Nanobody recognition of an HTH cro/C1-type domain-containing protein

Target, an HTH cro/C1-type domain-containing protein (possibly a single domain of it): MQTKIAQYRKEQKVTQEELAEAVNVTRQTIISLENGKYKASLILAHKIAQFFGVTIEEMIIFDREDENI

Starting nanobody, numbered sequentially along the chain: QVQLQESGGGLVQPGGSLRLSCAASGSLARMNVVGWYRQAPGKQRELVAAIDSSGDPIYADSVKGRFTISRDNAKNTVYLQMNSLKPEDTAVYYCTARESGRIGPYWGQGTQVTVSS

Modelled complex:
Amino acid sequence: MQTKIAQYRKEQKVTQEELAEAVNVTRQTIISLENGKYKASLILAHKIAQFFGVTIEEMIIFDREDENI
Amino acid sequence: QVQLQESGGGLVQPGGSLRLSCAASGSLARMNVVGWYRQAPGKQRELVAAIDSSGDPIYADSVKGRFTISRDNAKNTVYLQMNSLKPEDTAVYYCTARESGRIGPYWGQGTQVTVSS
Repeated sequence: MQTKIAQYRKEQKVTQEELAEAVNVTRQTIISLENGKYKASLILAHKIAQFFGVTIEEMIIFDREDENI
Repeated sequence: QVQLQESGGGLVQPGGSLRLSCAASGSLARMNVVGWYRQAPGKQRELVAAIDSSGDPIYADSVKGRFTISRDNAKNTVYLQMNSLKPEDTAVYYCTARESGRIGPYWGQGTQVTVSS
């Protein structure tokens, strides 16, 4: 799963620890999300999107296969 | 609860300049980062510039050298000086501010900037 989480976090001057605390996960979970190693649940993706004030669609990078459903 | 109100948008010719202002109803001194995003029709919102409480700015590559962000905490106002404007700068510009420890940033309602000959 490719996302803009690291981009938004840096743009909004937020540390990985701050994000993790805000959405009630570990810092390691945030690291794994940013590295594309973890698929967030819908609820977690929603919380992160709310934290940055963006939509899930802005935050998640969909490829062509994801768009052909 | 903080409200943000943008002003200074409008129509300008290529090569021209505009200065955007964003007035906050609350204290900007409490905001750890303030900034500007923009959204052109059919595109996603993108960062233009942000500045933290230490005065350390970030700029999108597409605007570096042309735009300058600043904040005046005494006036509760964020500014974006936009020089050498290009047609691709046409968008709705949104002011944003983030307070540490809150879920989500505050967003303004946006001001239209149109660069056209």

All structures and outcomes described here were computed, and none was measured in an experiment.

1. Arg102Lys, in the binder's CDR3, was predicted to be essentially affinity-neutral. It exchanged one long, positively charged side chain for another. Neither the starting design nor the variant could be placed reliably on the target, so there were no contacts to compare, and the starting design was retained.

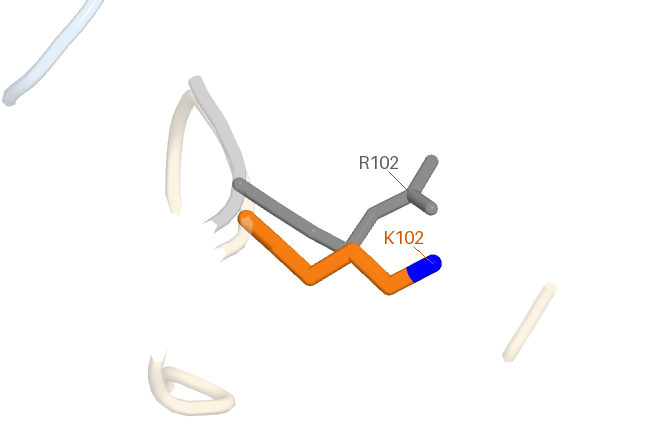
Arg102Lys, with the old side chain in gray and the new in orange; target residues, blue in these close-ups, lie too far away to be drawn here. Only one of the repeated predictions is pictured each time, with dashes for its possible hydrogen bonds; a bond that most other predictions lack is treated as absent in the text.

2. With Asp56His in CDR2 and Arg98Ala and Gly104His in CDR3, the predicted grip on the target loosened. Together these changes removed a negative and a positive charge and put a ring where glycine had been. With no dependable binding geometry before or after, the loss could not be traced to any contact or single change. The set was dropped.

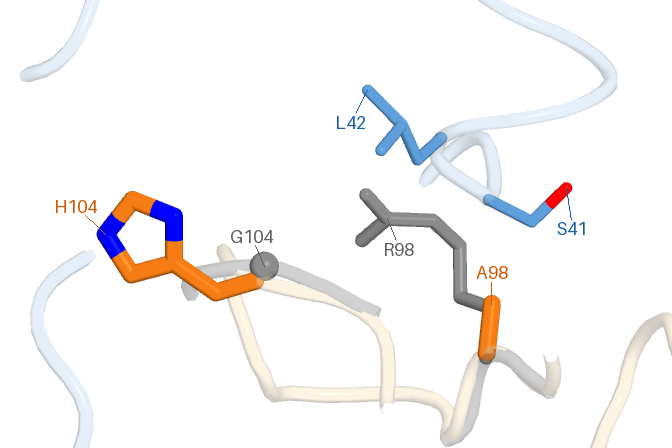
Arg98Ala and Gly104His near target Ser41 and Leu42, with the old binder laid onto the new pose.

3. The computed outcome of Gly104Val alone was a loss in engagement of the target. A branched, nonpolar side chain in place of glycine would have restricted the CDR3 backbone, but the complex remained too uncertain to show whether this was the cause. The starting design stayed in place.

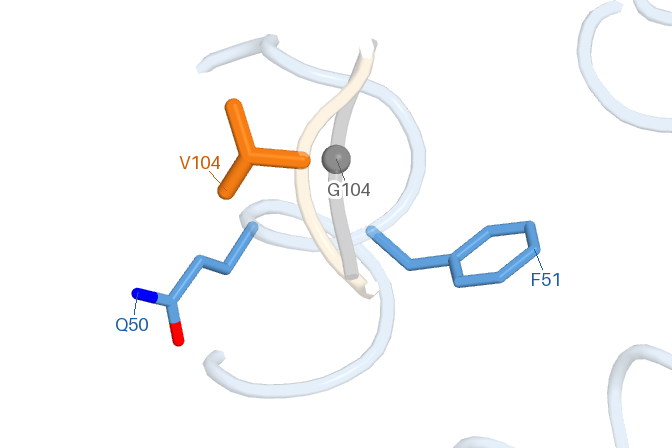
Gly104Val with target Gln50 and Phe51.

4. The Gly104Asp variant was predicted to bind more loosely than the starting design and was set aside. Again there were no trustworthy contacts to explain the result. Since a nonpolar and an acidic replacement had both fared worse, glycine's flexibility or small size may have been useful in this background.

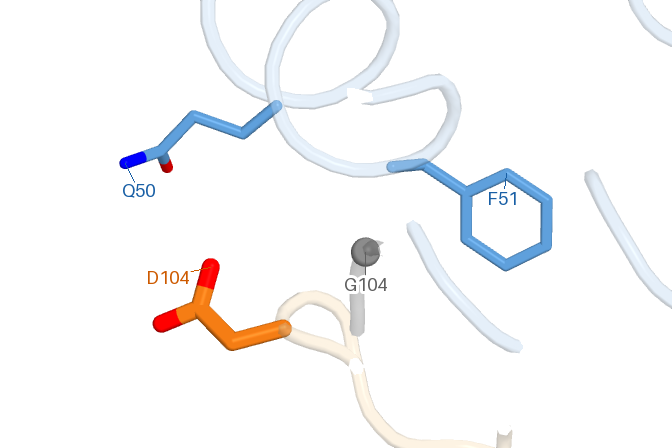
Gly104Asp with target Gln50 and Phe51.

5. Ile58Phe in CDR2, combined with Arg102Lys and Gly104Val in CDR3, was predicted to enhance affinity, and this variant became the best design so far. A well-defined complex appeared for the first time. Phe58 lay against target Glu11 and Lys13, where a helix gives way to a loop. Val104 rested on target Gln50, while Lys102 only grazed Ala22 and Phe51. A flat aromatic ring can cover the aliphatic stems of glutamate and lysine, and neither CDR3 change had helped alone. Phe58 was therefore the likeliest contributor, although this round could not exclude cooperation among the three.

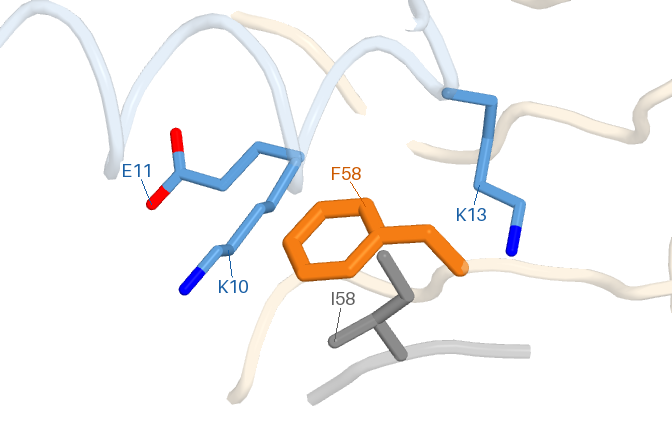
Ile58Phe with target Lys10, Glu11 and Lys13.

6. With Asp56His in CDR2 and Arg98His and Ser100Glu in CDR3, the modelled grip loosened greatly, and the variant was rejected. Asp56 had rested against target Lys13, and Ser100 had formed a hydrogen bond to Glu21. Arg98 had hydrogen-bonded to target Gln12 and the backbone of Phe51 while also lying against Phe51. The variant had no reliable placement. Histidine lacks arginine's reach, an acid had been removed from beside Lys13, and another had been added beside Glu21; any of these could have contributed.

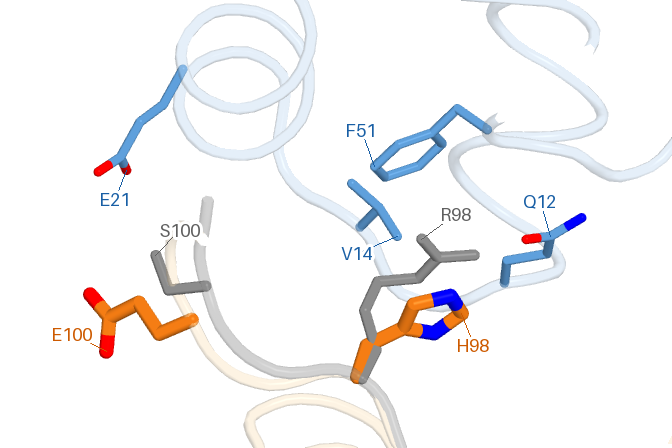
Arg98His and Ser100Glu with target Gln12, Val14, Glu21 and Phe51, the variant laid onto the earlier design's pose.

7. Lys102Leu made no appreciable difference to predicted engagement of the target. Leucine, like the lysine before it, made only glancing contact with target Ala22 and Phe51. That a charge could be traded for a hydrocarbon with so little effect suggested that this CDR3 position sat at the margin of the interface. Lys102 was kept.

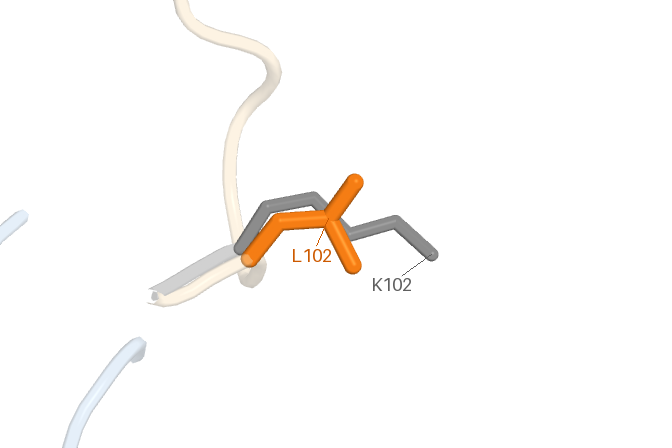
Lys102Leu, with no target residue near enough to be drawn.

8. The Arg98Glu variant was predicted to bind far more loosely than the best design so far. Arginine's guanidinium group had been positioned to donate hydrogen bonds to target Gln12 and the Phe51 backbone, and the residue had also lain against Phe51. Glutamate is shorter, oppositely charged and unable to donate such bonds, and with it the complex was no longer well defined. This single change marked Arg98 as a probable anchor in CDR3, and the arginine stayed.

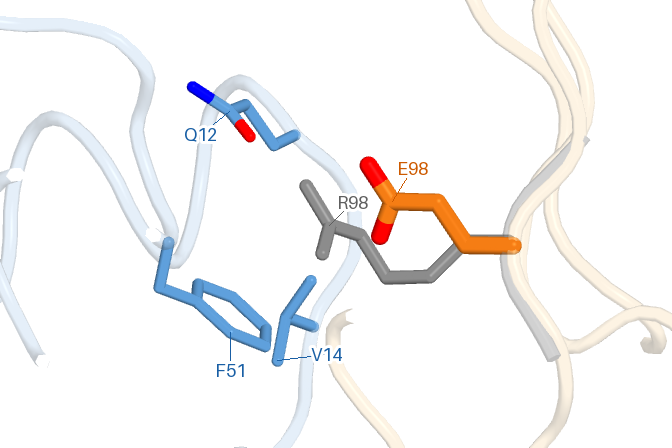
Arg98Glu with target Gln12, Val14 and Phe51, the variant laid onto the earlier design's pose.

9. Val33Ser, in CDR1, was predicted to enhance affinity strongly and was carried forward. Valine had simply leaned on target Lys13. Serine preserved that contact and added a hydrogen bond to the backbone of target Gln12. Elsewhere, binder Ala50 came to rest against Gln12 and Lys13, while binder Asn32 gave up a hydrogen bond to target Glu18. The smaller, polar side chain apparently satisfied an exposed backbone group at the end of the helix and let the binder settle closer, which seemed to outweigh the lost bond.

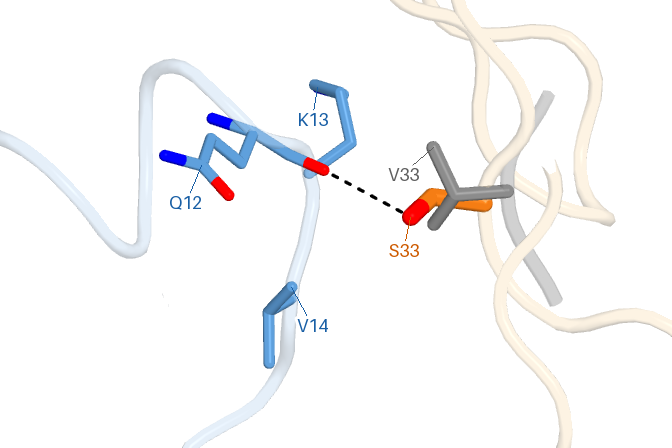
Val33Ser with target Gln12, Lys13 and Val14.

10. With Gly101Lys in CDR3, the computed grip neither tightened nor loosened to any real extent. Both residues merely brushed target Glu21 and Ala22. The new positive charge formed no salt bridge with Glu21, a reminder that a nearby opposite charge need not yield an interaction. Gly101 was retained.

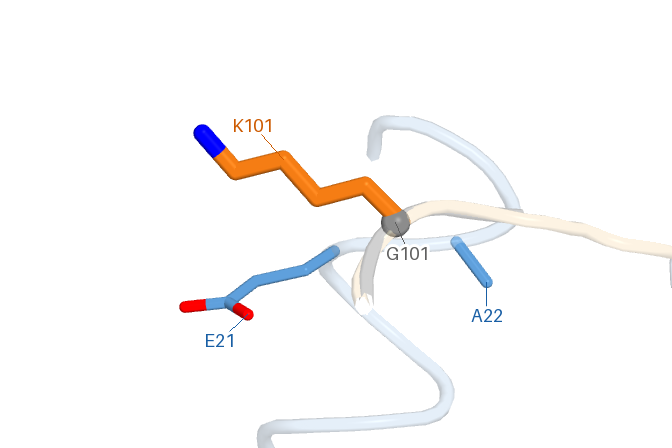
Gly101Lys with target Glu21 and Ala22.

11. The predicted outcome of Ile103Tyr was a large loss in engagement. This CDR3 isoleucine had nestled against Lys47, Gln50 and Phe51 on one target helix, whereas the tyrosine variant could not be positioned with confidence. A compact aliphatic group apparently suited that surface, and the longer, rigid ring with its hydroxyl probably did not fit. Ile103 stayed.

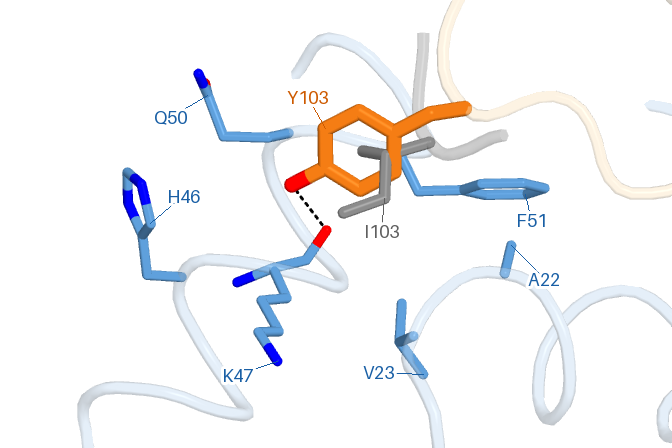
Ile103Tyr with target Ala22, Val23, His46, Lys47, Gln50 and Phe51.

12. A variant carrying Asn32Asp in CDR1 and Asp56Tyr and Pro57Gly in CDR2 was predicted to bind much more loosely and was discarded. Asn32 had lain against target Glu18, while Asp56 and Pro57 had lightly touched Lys13. No credible complex remained. Repulsion between Asp32 and Glu18, removal of the acid near Lys13 and a more flexible CDR2 were all plausible causes, but the round did not separate them.

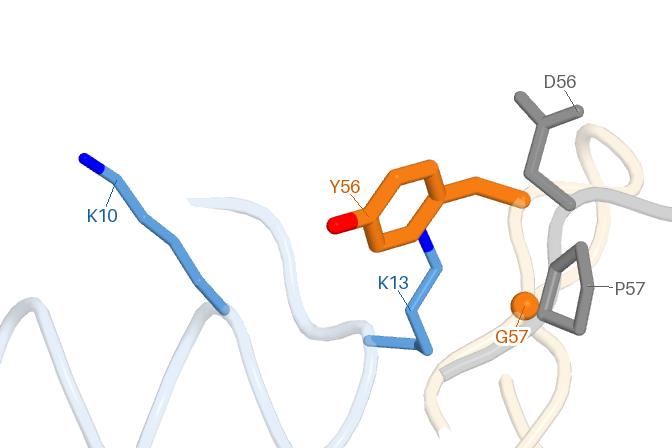
Asp56Tyr and Pro57Gly with target Lys10 and Lys13, the variant laid onto the earlier design's pose.

13. Phe58Ile, a return to the starting residue, was predicted to reduce affinity sharply. The phenylalanine had covered target Glu11 and Lys13, and without it the binder's placement became uncertain even though Ser33, Lys102 and Val104 were still present. This isolated one change from round 5 and supported its importance. Isoleucine is also hydrophobic, so the breadth or aromatic character of the ring was probably what counted. Phe58 was kept.

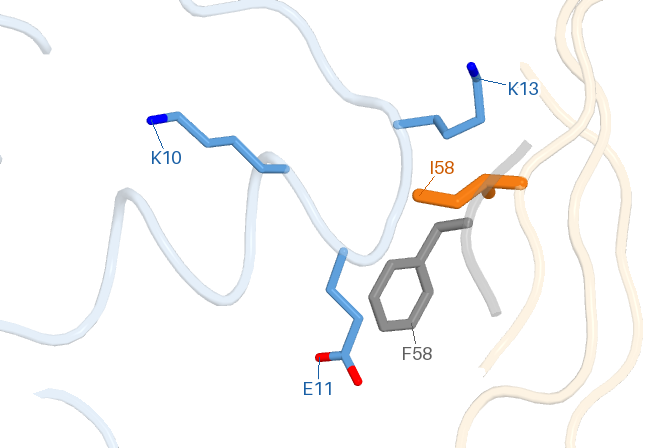
Phe58Ile with target Lys10, Glu11 and Lys13.

14. With Ser100Pro in CDR3, the predicted grip tightened, and the variant became the best design so far. Serine had hydrogen-bonded to target Glu21, whereas proline made only faint contact with it, so the contacts did not account for the gain. One possibility was that proline, by restricting the backbone, held the loop in a shape that presented Arg98 and Ile103 well.

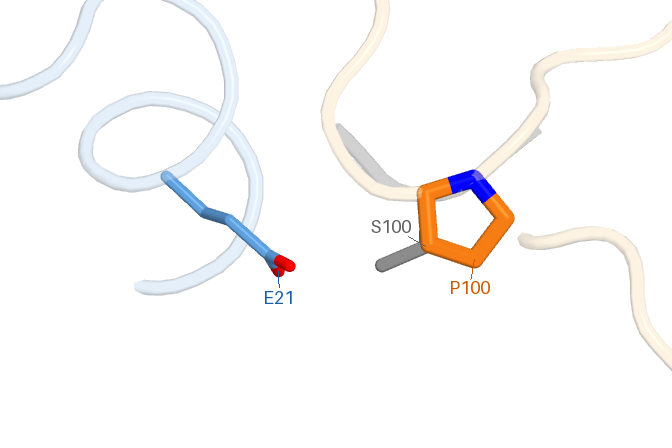
Ser100Pro with target Glu21.

15. The computed outcome of Phe58Leu in CDR2, with Pro100Met and Ile103Met in CDR3, was a heavy loss in engagement. Previously Phe58 had met target Glu11 and Lys13, Pro100 had skimmed Glu21, and Ile103 had sat against Lys47, Gln50 and Phe51. The variant lacked a dependable binding geometry and was not kept. All three replacements were nonpolar, which suggested that shape and rigidity mattered beyond hydrophobicity, though no one change could be blamed.

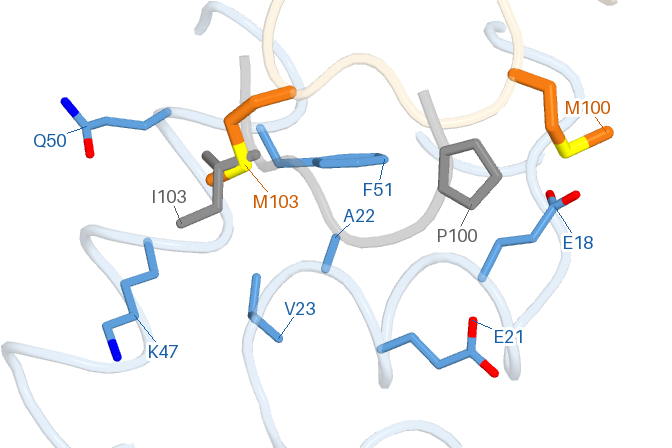
Ile103Met and Pro100Met with target Glu18, Glu21, Ala22, Val23, Lys47, Gln50 and Phe51.

16. The Ala50Arg variant was predicted to bind far more loosely. The methyl group of this CDR2 alanine had fitted against target Gln12 and Lys13, and arginine left the complex poorly defined. The site probably had no room for a long side chain, and a positive charge beside Lys13 may have added repulsion. Ala50 was retained.

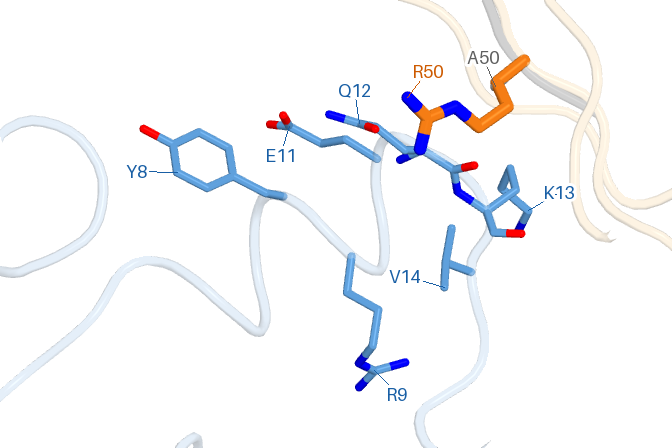
Ala50Arg with target Tyr8, Arg9, Glu11, Gln12, Lys13 and Val14, the variant laid onto the earlier design's pose.

17. Phe58Lys in CDR2, together with Arg98Thr and Gly101Ala in CDR3, was predicted to be strongly affinity-reducing, and the set was dropped. It removed both the ring lying on target Glu11 and Lys13 and the arginine linking Gln12 to Phe51, and no reliable placement survived. Gly101 had only skirted target Glu21 and Ala22 and had tolerated lysine, so the other two changes were the likelier causes.

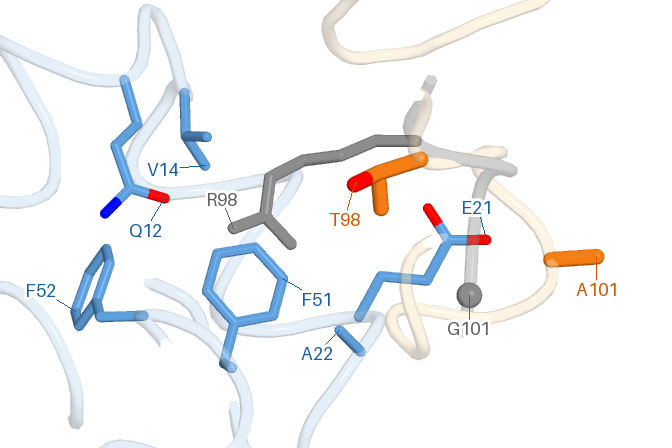
Arg98Thr and Gly101Ala with target Gln12, Val14, Glu21, Ala22, Phe51 and Phe52, the variant laid onto the earlier design's pose.

18. With Phe58Asp, the modelled grip loosened greatly. The ring's contact with target Glu11 and Lys13 gave way to an uncertain complex. Aspartate might in principle have paired with Lys13, but it offered little surface and brought a negative charge near Glu11. Like round 13, this pointed to a need for a broad ring rather than a particular charge, and Phe58 stayed.

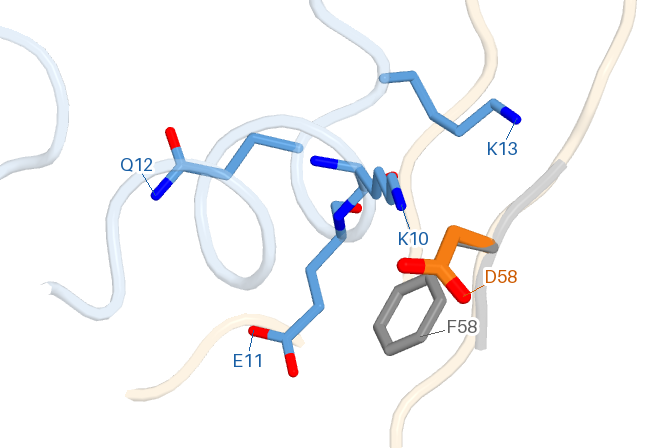
Phe58Asp with target Lys10, Glu11, Gln12 and Lys13, the variant laid onto the earlier design's pose.

19. The predicted outcome of Pro57Tyr was a large loss in engagement, and the change was rejected. Proline had made only marginal contact with target Lys13, too little to explain why the variant could not be placed reliably. It may instead have shaped CDR2 so that its neighbors, Asp56 and Phe58, faced the target. This would also fit round 12, in which glycine replaced it alongside other changes.

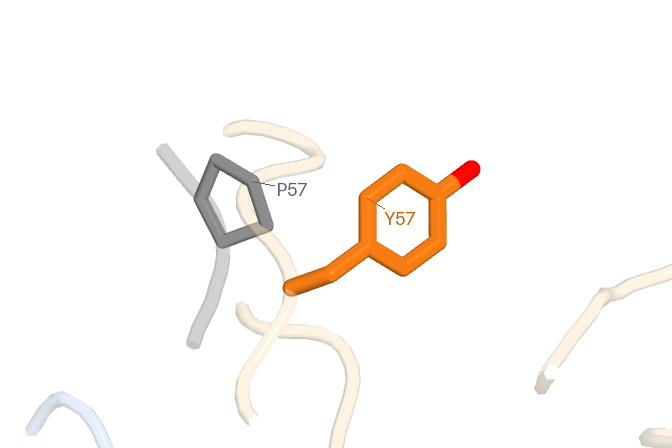
Pro57Tyr, with no target residue near enough to be drawn.

The best design overall was the one from round 14. It carried Val33Ser, Ile58Phe, Ser100Pro, Arg102Lys and Gly104Val, had a confidently modelled interface, and was predicted to bind far better than the starting design.

Final design: QVQLQESGGGLVQPGGSLRLSCAASGSLARMNSVGWYRQAPGKQRELVAAIDSSGDPFYADSVKGRFTISRDNAKNTVYLQMNSLKPEDTAVYYCTAREPGKIVPYWGQGTQVTVSS

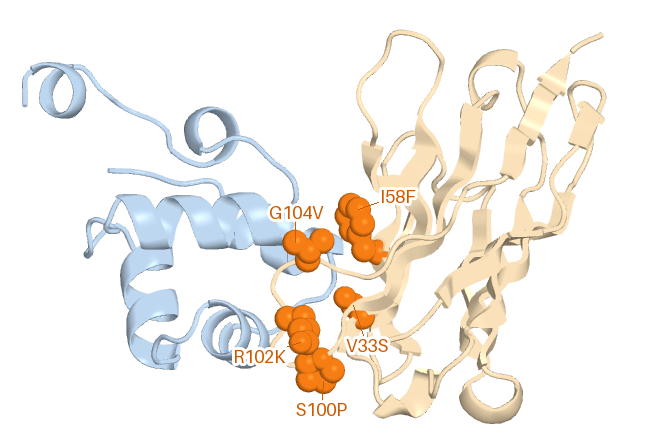
The whole final complex, with the target in pale blue, the binder in pale orange and the side chains that differ from the start as orange spheres.

The predictions favored a binder that enclosed target Glu11, Gln12 and Lys13, where the helix runs into a loop. This took an aromatic ring at binder position 58, a small hydrogen-bonding residue at 33 to meet the Gln12 backbone, and a small side chain at 50. In the final model, binder Asp56 formed a salt bridge with Lys13, and Asp52 lay against the same lysine. From the framework, Tyr37 hydrogen-bonded to target Gln12 and Leu47 rested on Glu11 and Gln12, while CDR1 Asn32 touched Glu18. None of these five supporting residues was varied alone.

On the neighboring surface, around target Phe51, the predictions favored arginine at binder position 98, spanning Gln12 and the Phe51 backbone, and a compact aliphatic residue such as isoleucine at 103, against Lys47, Gln50 and Phe51. Proline was preferred at 57 and 100, probably for loop shape, while 101 and 102 tolerated quite different side chains without gain. Val104 was retained but never shown to help by itself. The changes to avoid, by these predictions, were an aliphatic or acidic residue in place of Phe58, charge reversal at 98, a long basic side chain at 50, and a bulky ring at 57 or 103.